# Fitting an antibody to the loops of RlpA

How does an antibody grip a surface made mostly of loops? Exposed backbone and charged side chains are already well served by water, and a binder that covers them has to offer something in return. That was the problem at this site on RlpA, an endolytic peptidoglycan transglycosylase from Pseudomonadota, where polar loops run among a few hydrophobic side chains.

The target sequence: MHWTGWLASGLALTCGIASADAATQGPKRFSGIAAFYDTNYAGRTASGERYDPNKFTAAHRTLPFGTRLRVVDTRTKRSVVVVINDRGPFTKGRVIDLSLAAAKALRMTTRGLIKVTAIEQPAAFTTAAKPQAR

The starting antibody Fv: VH: DVQLKQSGPGLVQPSQSLSITCTVSGFSLTSASVHWVRQSPGKGLEWLGVIWGNGDKIYNAAFISRLTISKDNSKSQVFFKMNSLQANDTGIYYCGRTGNNRNIDYWGQGTSVTVSS VL: DIQMTQTTSSLSASLGDRVTISCRASQDILGALNWYQQKPDGTVKLLIYYTDDLYSGVPSRFSGSGSGTDYSLTISNLEQEDIATYFCQQGVSSLRTFGGGTKLEIK

The two are predicted to dock like this:
């Protein structure tokens, strides 16, 4: 008939083990094509913040909001640190969309699309967040 | 039903200014950028510039001294002005929308411009 | 500037034919290649974006391919309505650049 051991085993333990494994992993690293917000829209990001083109932020499909990434242009070796506050890009081959300020810091706004490597940075200390735009 | 409708004069005297209004519907000018492209017999399709959702602009360096792009978000209008036209500025001038796909997915009908001597 | 080259400026073909239009970039454009159709009345429509993604409402007889610097547009089963000029355009740099166009005629 039905296996009661299957149901009980499936629910109790997997969350704790997954959390512990995530805590011990080294920083995530990924590569691909970066773009930037060249519409430079005046709306809200997926995190609910208003998009601020002067802040160093980025979009990623799945990384948690607040994740810090060092984004390295593989050709020039320029880098910038961004905070994930949005979702996307959904275009194949693109792995990150940068804010205008981040794109300017990489000097990529004329080139447009660039190849990057992104490296997850350690979480910042949990001090009080700076006051941000309302 | 995204649309871009263009208006403006078709015949311009040498050294005068060209003004074209691109009126958009079916999207907000705060959520997309509008590009300007011209087609001429000698140069084919030539990108002129863009106005972004937040109002920032980039111009093709060859036109920056005589080109102004502006907009009125509440009227859904983008304005194109180019000064000091000469005969080689004759062509068809287009406005076009792009979102976040780095293409021009909707085009205006074009404004045919003739600079007579 | 990224230069886009369409070496064939005009092409004649018969109804039902399969035609291929080539486009070459002066440098790697990372697959960011778009195709446009300009009808004789001057109207312009996006056909294909990012090399091979068909834009909404475009017939499936249109297809794109390529990588790096070399790209192509293929029209299978050519129809009368396909009389147009076809332009490629790179979407890598913020300065958009276009190929010279390939005029397609039905003989």
């Amino acid at each position: 008939m039905h296996w009661t051991g299957w149901l009980a085993s499936g629910l109790a333990l997997t969350c704790g083990i997954a959390s512990a494994d995530a805590a011990t992993q080294g920083p995530k690293r990924f590569s691909g094509i970066a773009a930037f917000y060249d519409t430079n829209y005046a709306g809200r990001t997926a995190s609910g913040e208003r998009y601020d083109p002067n802040k160093f932020t980025a979009a990623h499909r799945t990384l948690p909001f607040g994740t810090r990434l060092r984004v390295v242009d593989t050709r020039t070796k320029r880098s910038v640190v961004v905070v994930i506050n949005d979702r996307g890009p959904f275009t194949k081959g693109r792995v990150i969309d940068l804010s205008l300020a981040a794109a300017k810091a990489l000097r990529m706004t004329t080139r447009g699309l660039i190849k990057v490597t992104a490296i997850e940075q350690p979480a910042a200390f949990t001090t009080a967040a700076k006051p941000q735009a309302r | 039903d995204v649309q871009l409708k263009q208006s403006g004069p078709g015949l311009v005297q040498p050294s005068q200014s060209l003004s074209i209004t691109c009126t958009v519907s079916g999207f907000s000018l705060t959520s997309a950028s509008v590009h300007w492209v011209r087609q001429s017999p000698g140069k084919g399709l030539e990108w002129l510039g863009v106005i972004w959702g937040n109002g920032d602009k980039i111009y093709n360096a060859a036109f920056i001294s005589r080109l102004t792009i502006s907009k009125d978000n509440s009227k859904s209008q983008v304005f194109f002005k180019m000064n000091s036209l000469q005969a080689n500025d004759t062509g068809i001038y287009y406005c076009g929308r792009t979102g976040n796909n780095r293409n021009i997915d909707y085009w205006g009908q074009g404004t045919s411009v003739t600079v007579s001597s | 500037d990224i230069q886009m080259t369409q070496t064939t400026s005009s092409l004649s073909a018969s109804l039902g034919d399969r035609v291929t239009i080539s486009c070459r970039a002066s440098q790697d454009i990372l697959g960011a290649l778009n195709w446009y159709q300009q009808k004789p009345d001057g109207t312009v429509k996006l056909l294909i974006y990012y090399t091979d993604d068909l834009y909404s409402g475009v017939p499936s007889r249109f297809s794109g391919s390529g990588s790096g610097t070399d790209y192509s547009l293929t029209i299978s089963n050519l129809e009368q309505e396909d009389i147009a000029t076809y332009f490629c355009q790179q979407g890598v740099s913020s300065l958009r650049t276009f190929g010279g166009g390939t005029k397609l005629e039905i003989k």

Residues are numbered sequentially along each chain, without an antibody numbering scheme. Every structure and outcome here came from computer prediction, not from an assay. Each trial modified the baseline, meaning the best design up to that point, and was compared with it.

## 1. Heavy-chain D56E

We began in CDR-H2, where heavy-chain D56 only brushed the target's N40 and L100. Glutamate kept the negative charge and added a carbon of reach.

The design came out ahead in the prediction and became the baseline. Heavy-chain E56 formed a salt bridge with the target's helical K104, which the shorter aspartate probably could not reach. Distant contacts shifted too, including a new hydrogen bond from heavy-chain N101 to the target's T91, so the salt bridge may not have been the whole explanation.

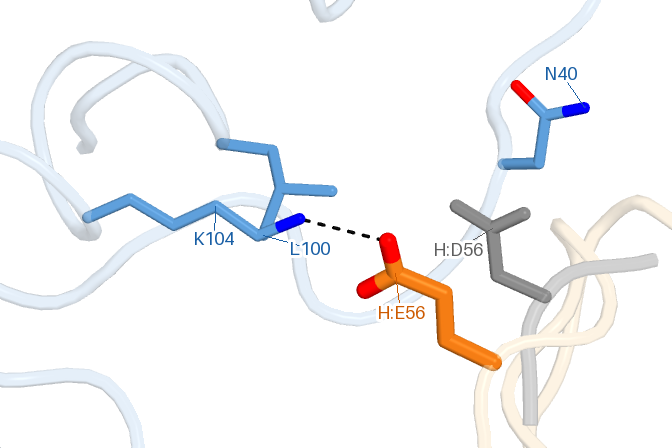
Heavy-chain D56E, with the old side chain in gray, the new one in orange, and the target's N40, L100 and K104 in blue. Only one of the repeated predictions is pictured each time, with dashes for its possible hydrogen bonds; the text counts only contacts that most of the models share.

## 2. Light-chain G91E

Light-chain G91, in CDR-L3, lay in faint contact with the target's L113. This change put a long, acidic side chain where there had been none.

In the prediction it came out far behind, and the baseline stood. The antibody could no longer be placed reliably on the target, leaving no contacts to interpret. Glutamate may have crowded the loop, or the loop may have needed glycine's backbone freedom.

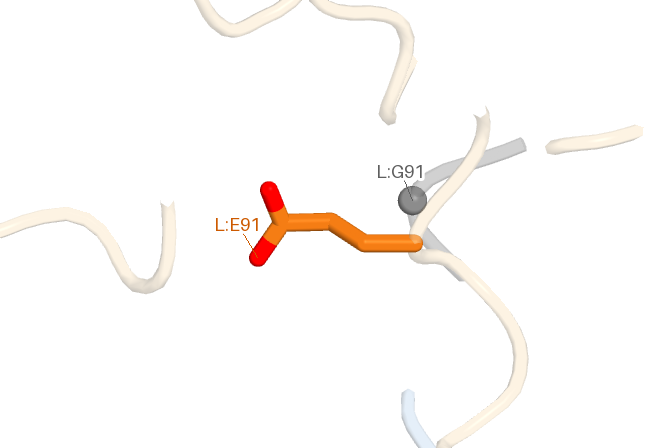
Light-chain G91E, with no target residue near enough to be drawn.

## 3. Heavy-chain I58Y / light-chain S93V

Heavy-chain I58, in CDR-H2, had no consistent contact with the target, while light-chain S93, in CDR-L3, hydrogen-bonded to the backbone of the target's T110. One gained an aromatic ring, and the other traded its hydroxyl for a branched hydrocarbon.

Together they came out far behind in the prediction and were dropped. The modelled binding arrangement was too uncertain to read. Valine might have disturbed the pairing with the target's loop, or tyrosine might have been too bulky, but this trial could not separate them.

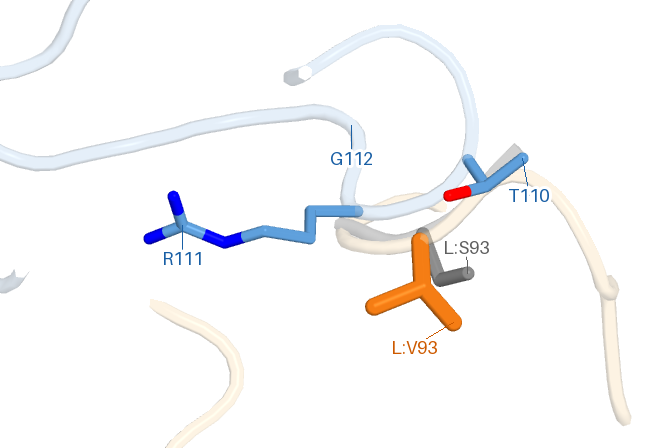
Light-chain S93V beside the target's T110, R111 and G112.

## 4. Heavy-chain W52N

The broad ring system of heavy-chain W52, in CDR-H2, rested against the target's F36, D38 and L100. Asparagine replaced it with a small polar amide.

The prediction put this design far behind, so tryptophan stayed. No dependable placement of the antibody emerged. An amide could hardly cover the hydrophobic surface of the target's F36 and L100, and losing that cover was the likely cost.

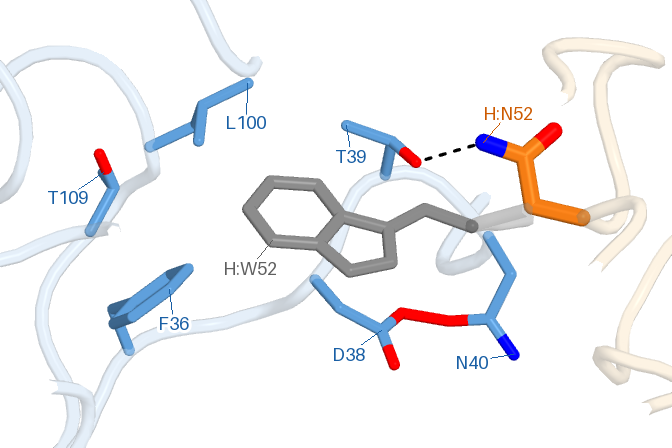
Heavy-chain W52N with the target's F36, D38, T39, N40, L100 and T109.

## 5. Heavy-chain N54V

Farther along the same loop, heavy-chain N54 leaned on the target's N40. Valine offered similar size with no polar group.

This change came out ahead in the prediction and joined the baseline. Heavy-chain V54 nestled against the target's T39, N40 and L100. Backbone hydrogen bonds also appeared from heavy-chain T30 to the target's N40 and from heavy-chain G53 to the target's D38, although heavy-chain R102 lost its salt bridge with that aspartate. Valine probably suited the nearby leucine and let the loops settle closer together.

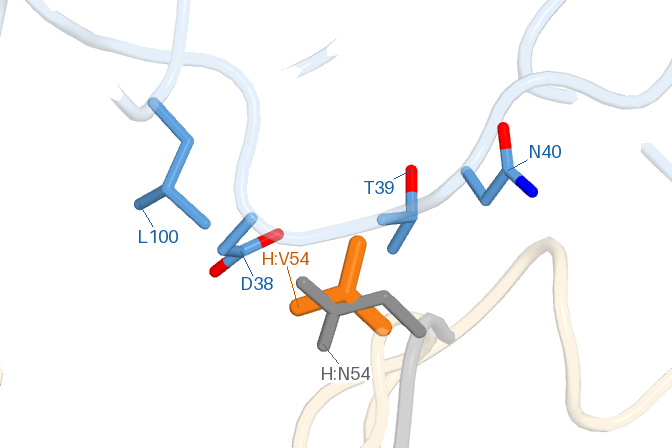
Heavy-chain N54V among the target's D38, T39, N40 and L100.

## 6. Heavy-chain W52F / light-chain V92S

Heavy-chain W52 now touched the target's F36, D38, L100 and T109. Light-chain V92, in CDR-L3, lay against the target's L113 and shared a backbone hydrogen bond with it. Both side chains were made smaller.

The pair came out behind in the prediction, and neither was kept. Heavy-chain F52 reached only the target's D38, and light-chain S92 retained just the backbone bond. The backbone bonds of heavy-chain T30 and G53 disappeared, as did a contact between light-chain L95 and the target's T110. The smaller ring plausibly loosened the fit, though serine could have contributed.

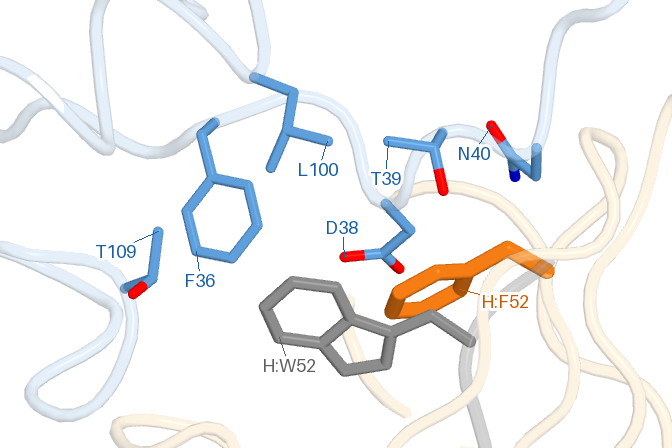
Heavy-chain W52F with the target's F36, D38, T39, N40, L100 and T109.

## 7. Light-chain V92A/L95I

Both changes lay in CDR-L3. Light-chain V92, which met the target's L113 through side chain and backbone, was trimmed to alanine. Light-chain L95, which touched the target's T110, became its isomer isoleucine.

The result came out ahead in the prediction, and both changes were carried forward. Light-chain A92 kept the backbone bond but gave up the side-chain contact, while light-chain I95 still rested on the target's T110. No new contact explained the gain, and neither change could claim it alone. Valine's extra bulk was apparently dispensable in this combination.

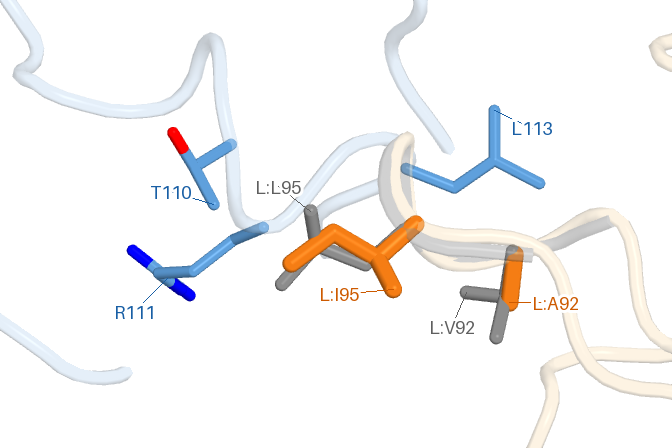
Light-chain V92A/L95I near the target's T110, R111 and L113.

## 8. Heavy-chain V34I

Heavy-chain V34, in CDR-H1, made no lasting contact with the target. Isoleucine lengthened it by one carbon.

The two designs came out about level in the prediction, and valine remained. Isoleucine did not engage the target either, so this modest addition probably left the interface undisturbed.

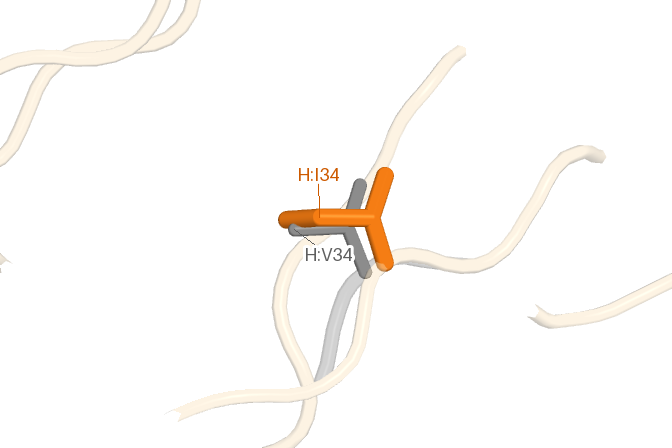
Heavy-chain V34I, with no target residue close enough to appear.

## 9. Light-chain L30E/A92S

Light-chain L30, in CDR-L1, sat against the target's I33, L113 and K115, and light-chain A92 held the backbone bond to that same leucine. The first became acidic and the second gained a hydroxyl.

This design came out far behind in the prediction and was set aside. Its position on the target was uncertain. Glutamate might pair with a lysine, but here it would also have brought charge against isoleucine and leucine, a plausible penalty. Serine had now appeared in two designs that fell behind, always with another change, so its own effect remained unknown.

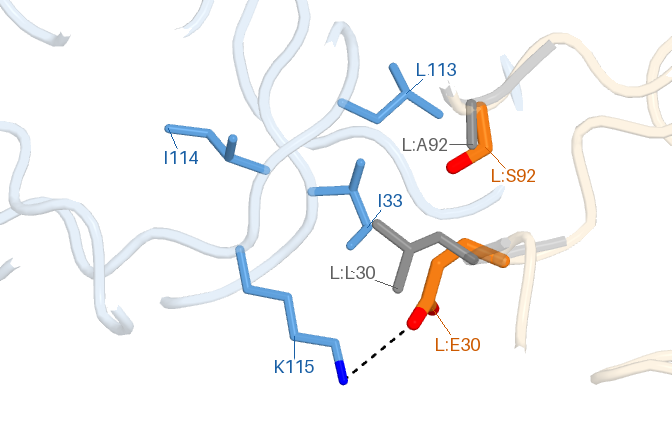
Light-chain L30E/A92S with the target's I33, L113, I114 and K115.

## 10. Heavy-chain R102N

Heavy-chain R102, in CDR-H3, lay along the target's L113. Asparagine shortened the side chain and removed its charge.

The shorter version came out behind in the prediction, so arginine was retained. Heavy-chain N102 only grazed the target's R94 and L113, and a hydrogen bond gained between heavy-chain S33 and the target's D38 did not compensate. Arginine's long stem probably mattered as a surface for the leucine, although its charge may also have helped.

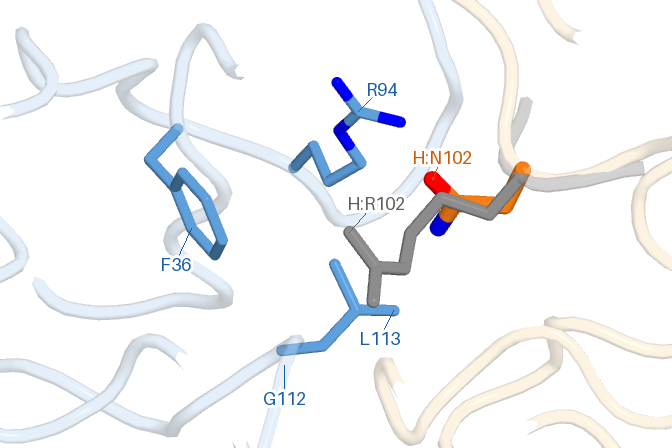
Heavy-chain R102N with the target's F36, R94, G112 and L113.

## 11. Light-chain D52P

In CDR-L2, light-chain D52 formed a salt bridge with the target's K92. Proline removed the acid and constrained the backbone.

The prediction left the designs roughly even, and the baseline was unchanged. Proline had no regular contact with the target, and light-chain Y50 and D53 also lost hold of the target's K92. Those interactions seemed to add little, perhaps because water could satisfy the lysine nearly as well.

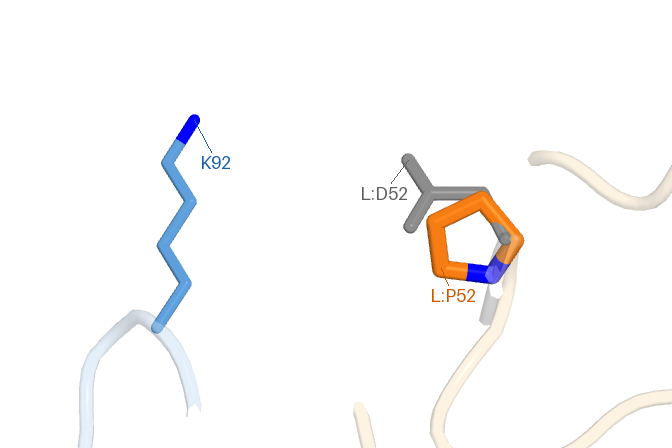
Light-chain D52P and the target's K92.

## 12. Light-chain Y50T

Light-chain Y50, also in CDR-L2, pressed against the target's T91 and K92 and hydrogen-bonded to the lysine's backbone. Threonine kept a hydroxyl on a much smaller frame.

It came out ahead in the prediction and entered the baseline. Light-chain T50 touched only the target's T91, so the contacts did not explain the improvement. Possibly the ring had been an awkward fit against this loop.

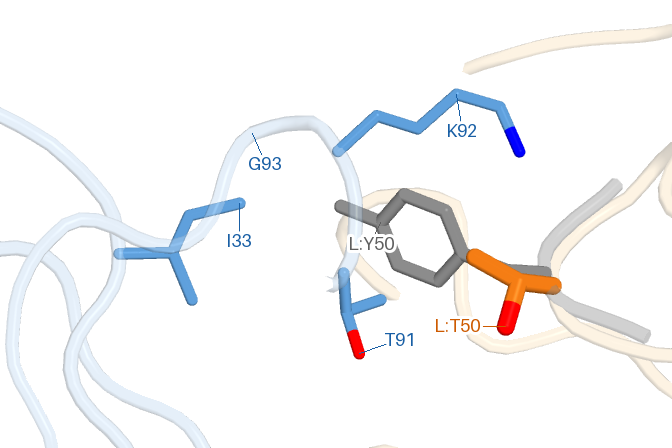
Light-chain Y50T with the target's I33, T91, K92 and G93.

## 13. Light-chain I95T

Light-chain I95 rested on the target's T110. Threonine preserved the branching near the backbone but was shorter and more polar.

The design came out behind in the prediction, and isoleucine stayed. Light-chain T95 no longer reliably reached the target, and light-chain S93 lost its hydrogen bond to the backbone of the target's T110. Leucine and isoleucine had both touched that residue, suggesting that hydrophobic reach helped steady this part of the interface.

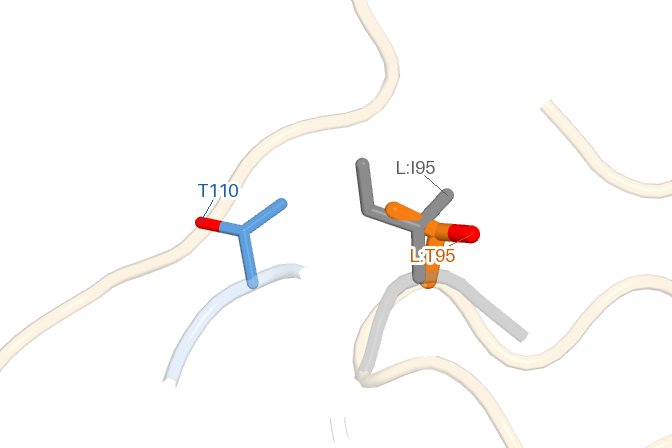
Light-chain I95T and the target's T110.

## 14. Heavy-chain W52L

Heavy-chain W52 still spanned the target's F36, D38, L100 and T109. Leucine offered hydrophobicity without a ring.

Leucine came out behind in the prediction and was not adopted. Like phenylalanine, it touched only the target's D38. Heavy-chain V54 lost its packing and backbone bond with that aspartate, and heavy-chain T30 lost its bond to the target's N40. Fresh contacts from heavy-chain V54 and R102 to the target's P53 and G112, respectively, did not make up the difference. Across all the replacements, tryptophan's breadth seemed to be the missing property.

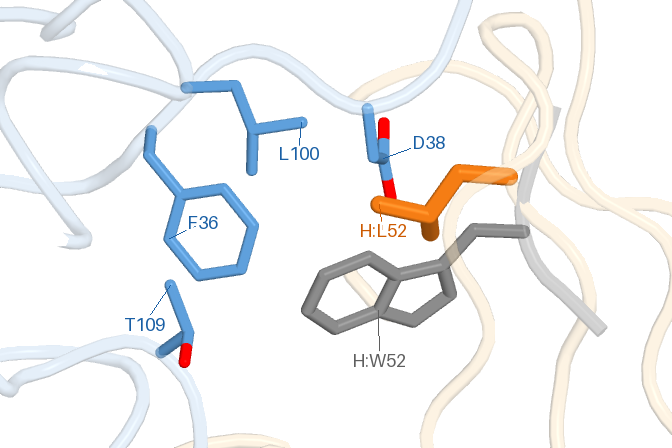
Heavy-chain W52L with the target's F36, D38, L100 and T109.

## 15. Heavy-chain G53D

Heavy-chain G53, in CDR-H2, shared a backbone hydrogen bond with the target's D38. Aspartate added both bulk and negative charge.

The prediction placed this change far behind, and glycine remained. Heavy-chain D53 touched the target's T39 and N40 and bonded to the latter's backbone, while heavy-chain S33 gained a bond to the backbone of the target's D38. But the backbone pairings of heavy-chain T30, G53 and V54 were gone. The side chain probably wedged the loops out of alignment, perhaps aided by repulsion from the target's D38.

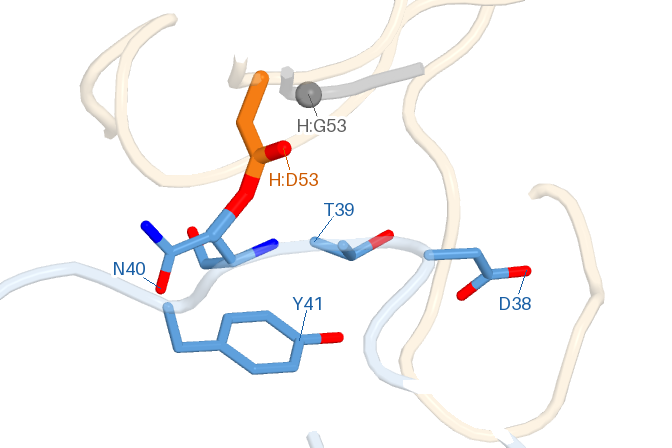
Heavy-chain G53D with the target's D38, T39, N40 and Y41.

## What this target wants

The best design came from trial 12 and carried heavy-chain N54V/D56E and light-chain Y50T/V92A/L95I. It came out far ahead of the start in the prediction, with a confidently modelled interface.

Its sequence: VH: DVQLKQSGPGLVQPSQSLSITCTVSGFSLTSASVHWVRQSPGKGLEWLGVIWGVGEKIYNAAFISRLTISKDNSKSQVFFKMNSLQANDTGIYYCGRTGNNRNIDYWGQGTSVTVSS VL: DIQMTQTTSSLSASLGDRVTISCRASQDILGALNWYQQKPDGTVKLLIYTTDDLYSGVPSRFSGSGSGTDYSLTISNLEQEDIATYFCQQGASSIRTFGGGTKLEIK

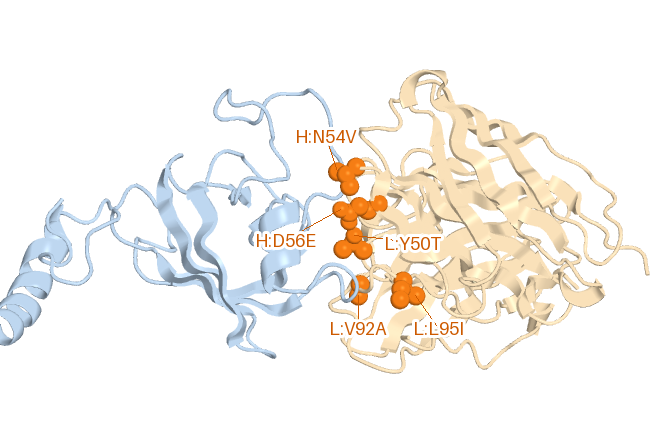
The final complex, with the target in pale blue, the binder in pale orange, and side chains that differ from the start as orange spheres.

On the heavy chain, the predictions favored a broad tryptophan at 52 over the target's F36 and L100, glycine at 53 for close backbone pairing, and a compact hydrophobic valine at 54. They preferred glutamate at 56, long enough to reach the target's K104, and arginine at 102 alongside the target's L113.

On the light chain, they favored keeping glycine at 91, a small threonine at 50, and hydrophobic reach at 95 toward the target's T110. Light-chain A92, S93 and S94 hydrogen-bonded to the target's backbone between T109 and L113, while light-chain L30 covered the target's I33 and L113, though none was tested alone. Contacts with the target's K92 appeared expendable.

The predictions argued against adding acidic side chains at those two glycines, shrinking the tryptophan, or shortening the side chains that reached the target's T110 and L113 from light-chain 95 and heavy-chain 102. They favored close backbone pairing with the target's loops, supported by hydrophobic side chains of the right size.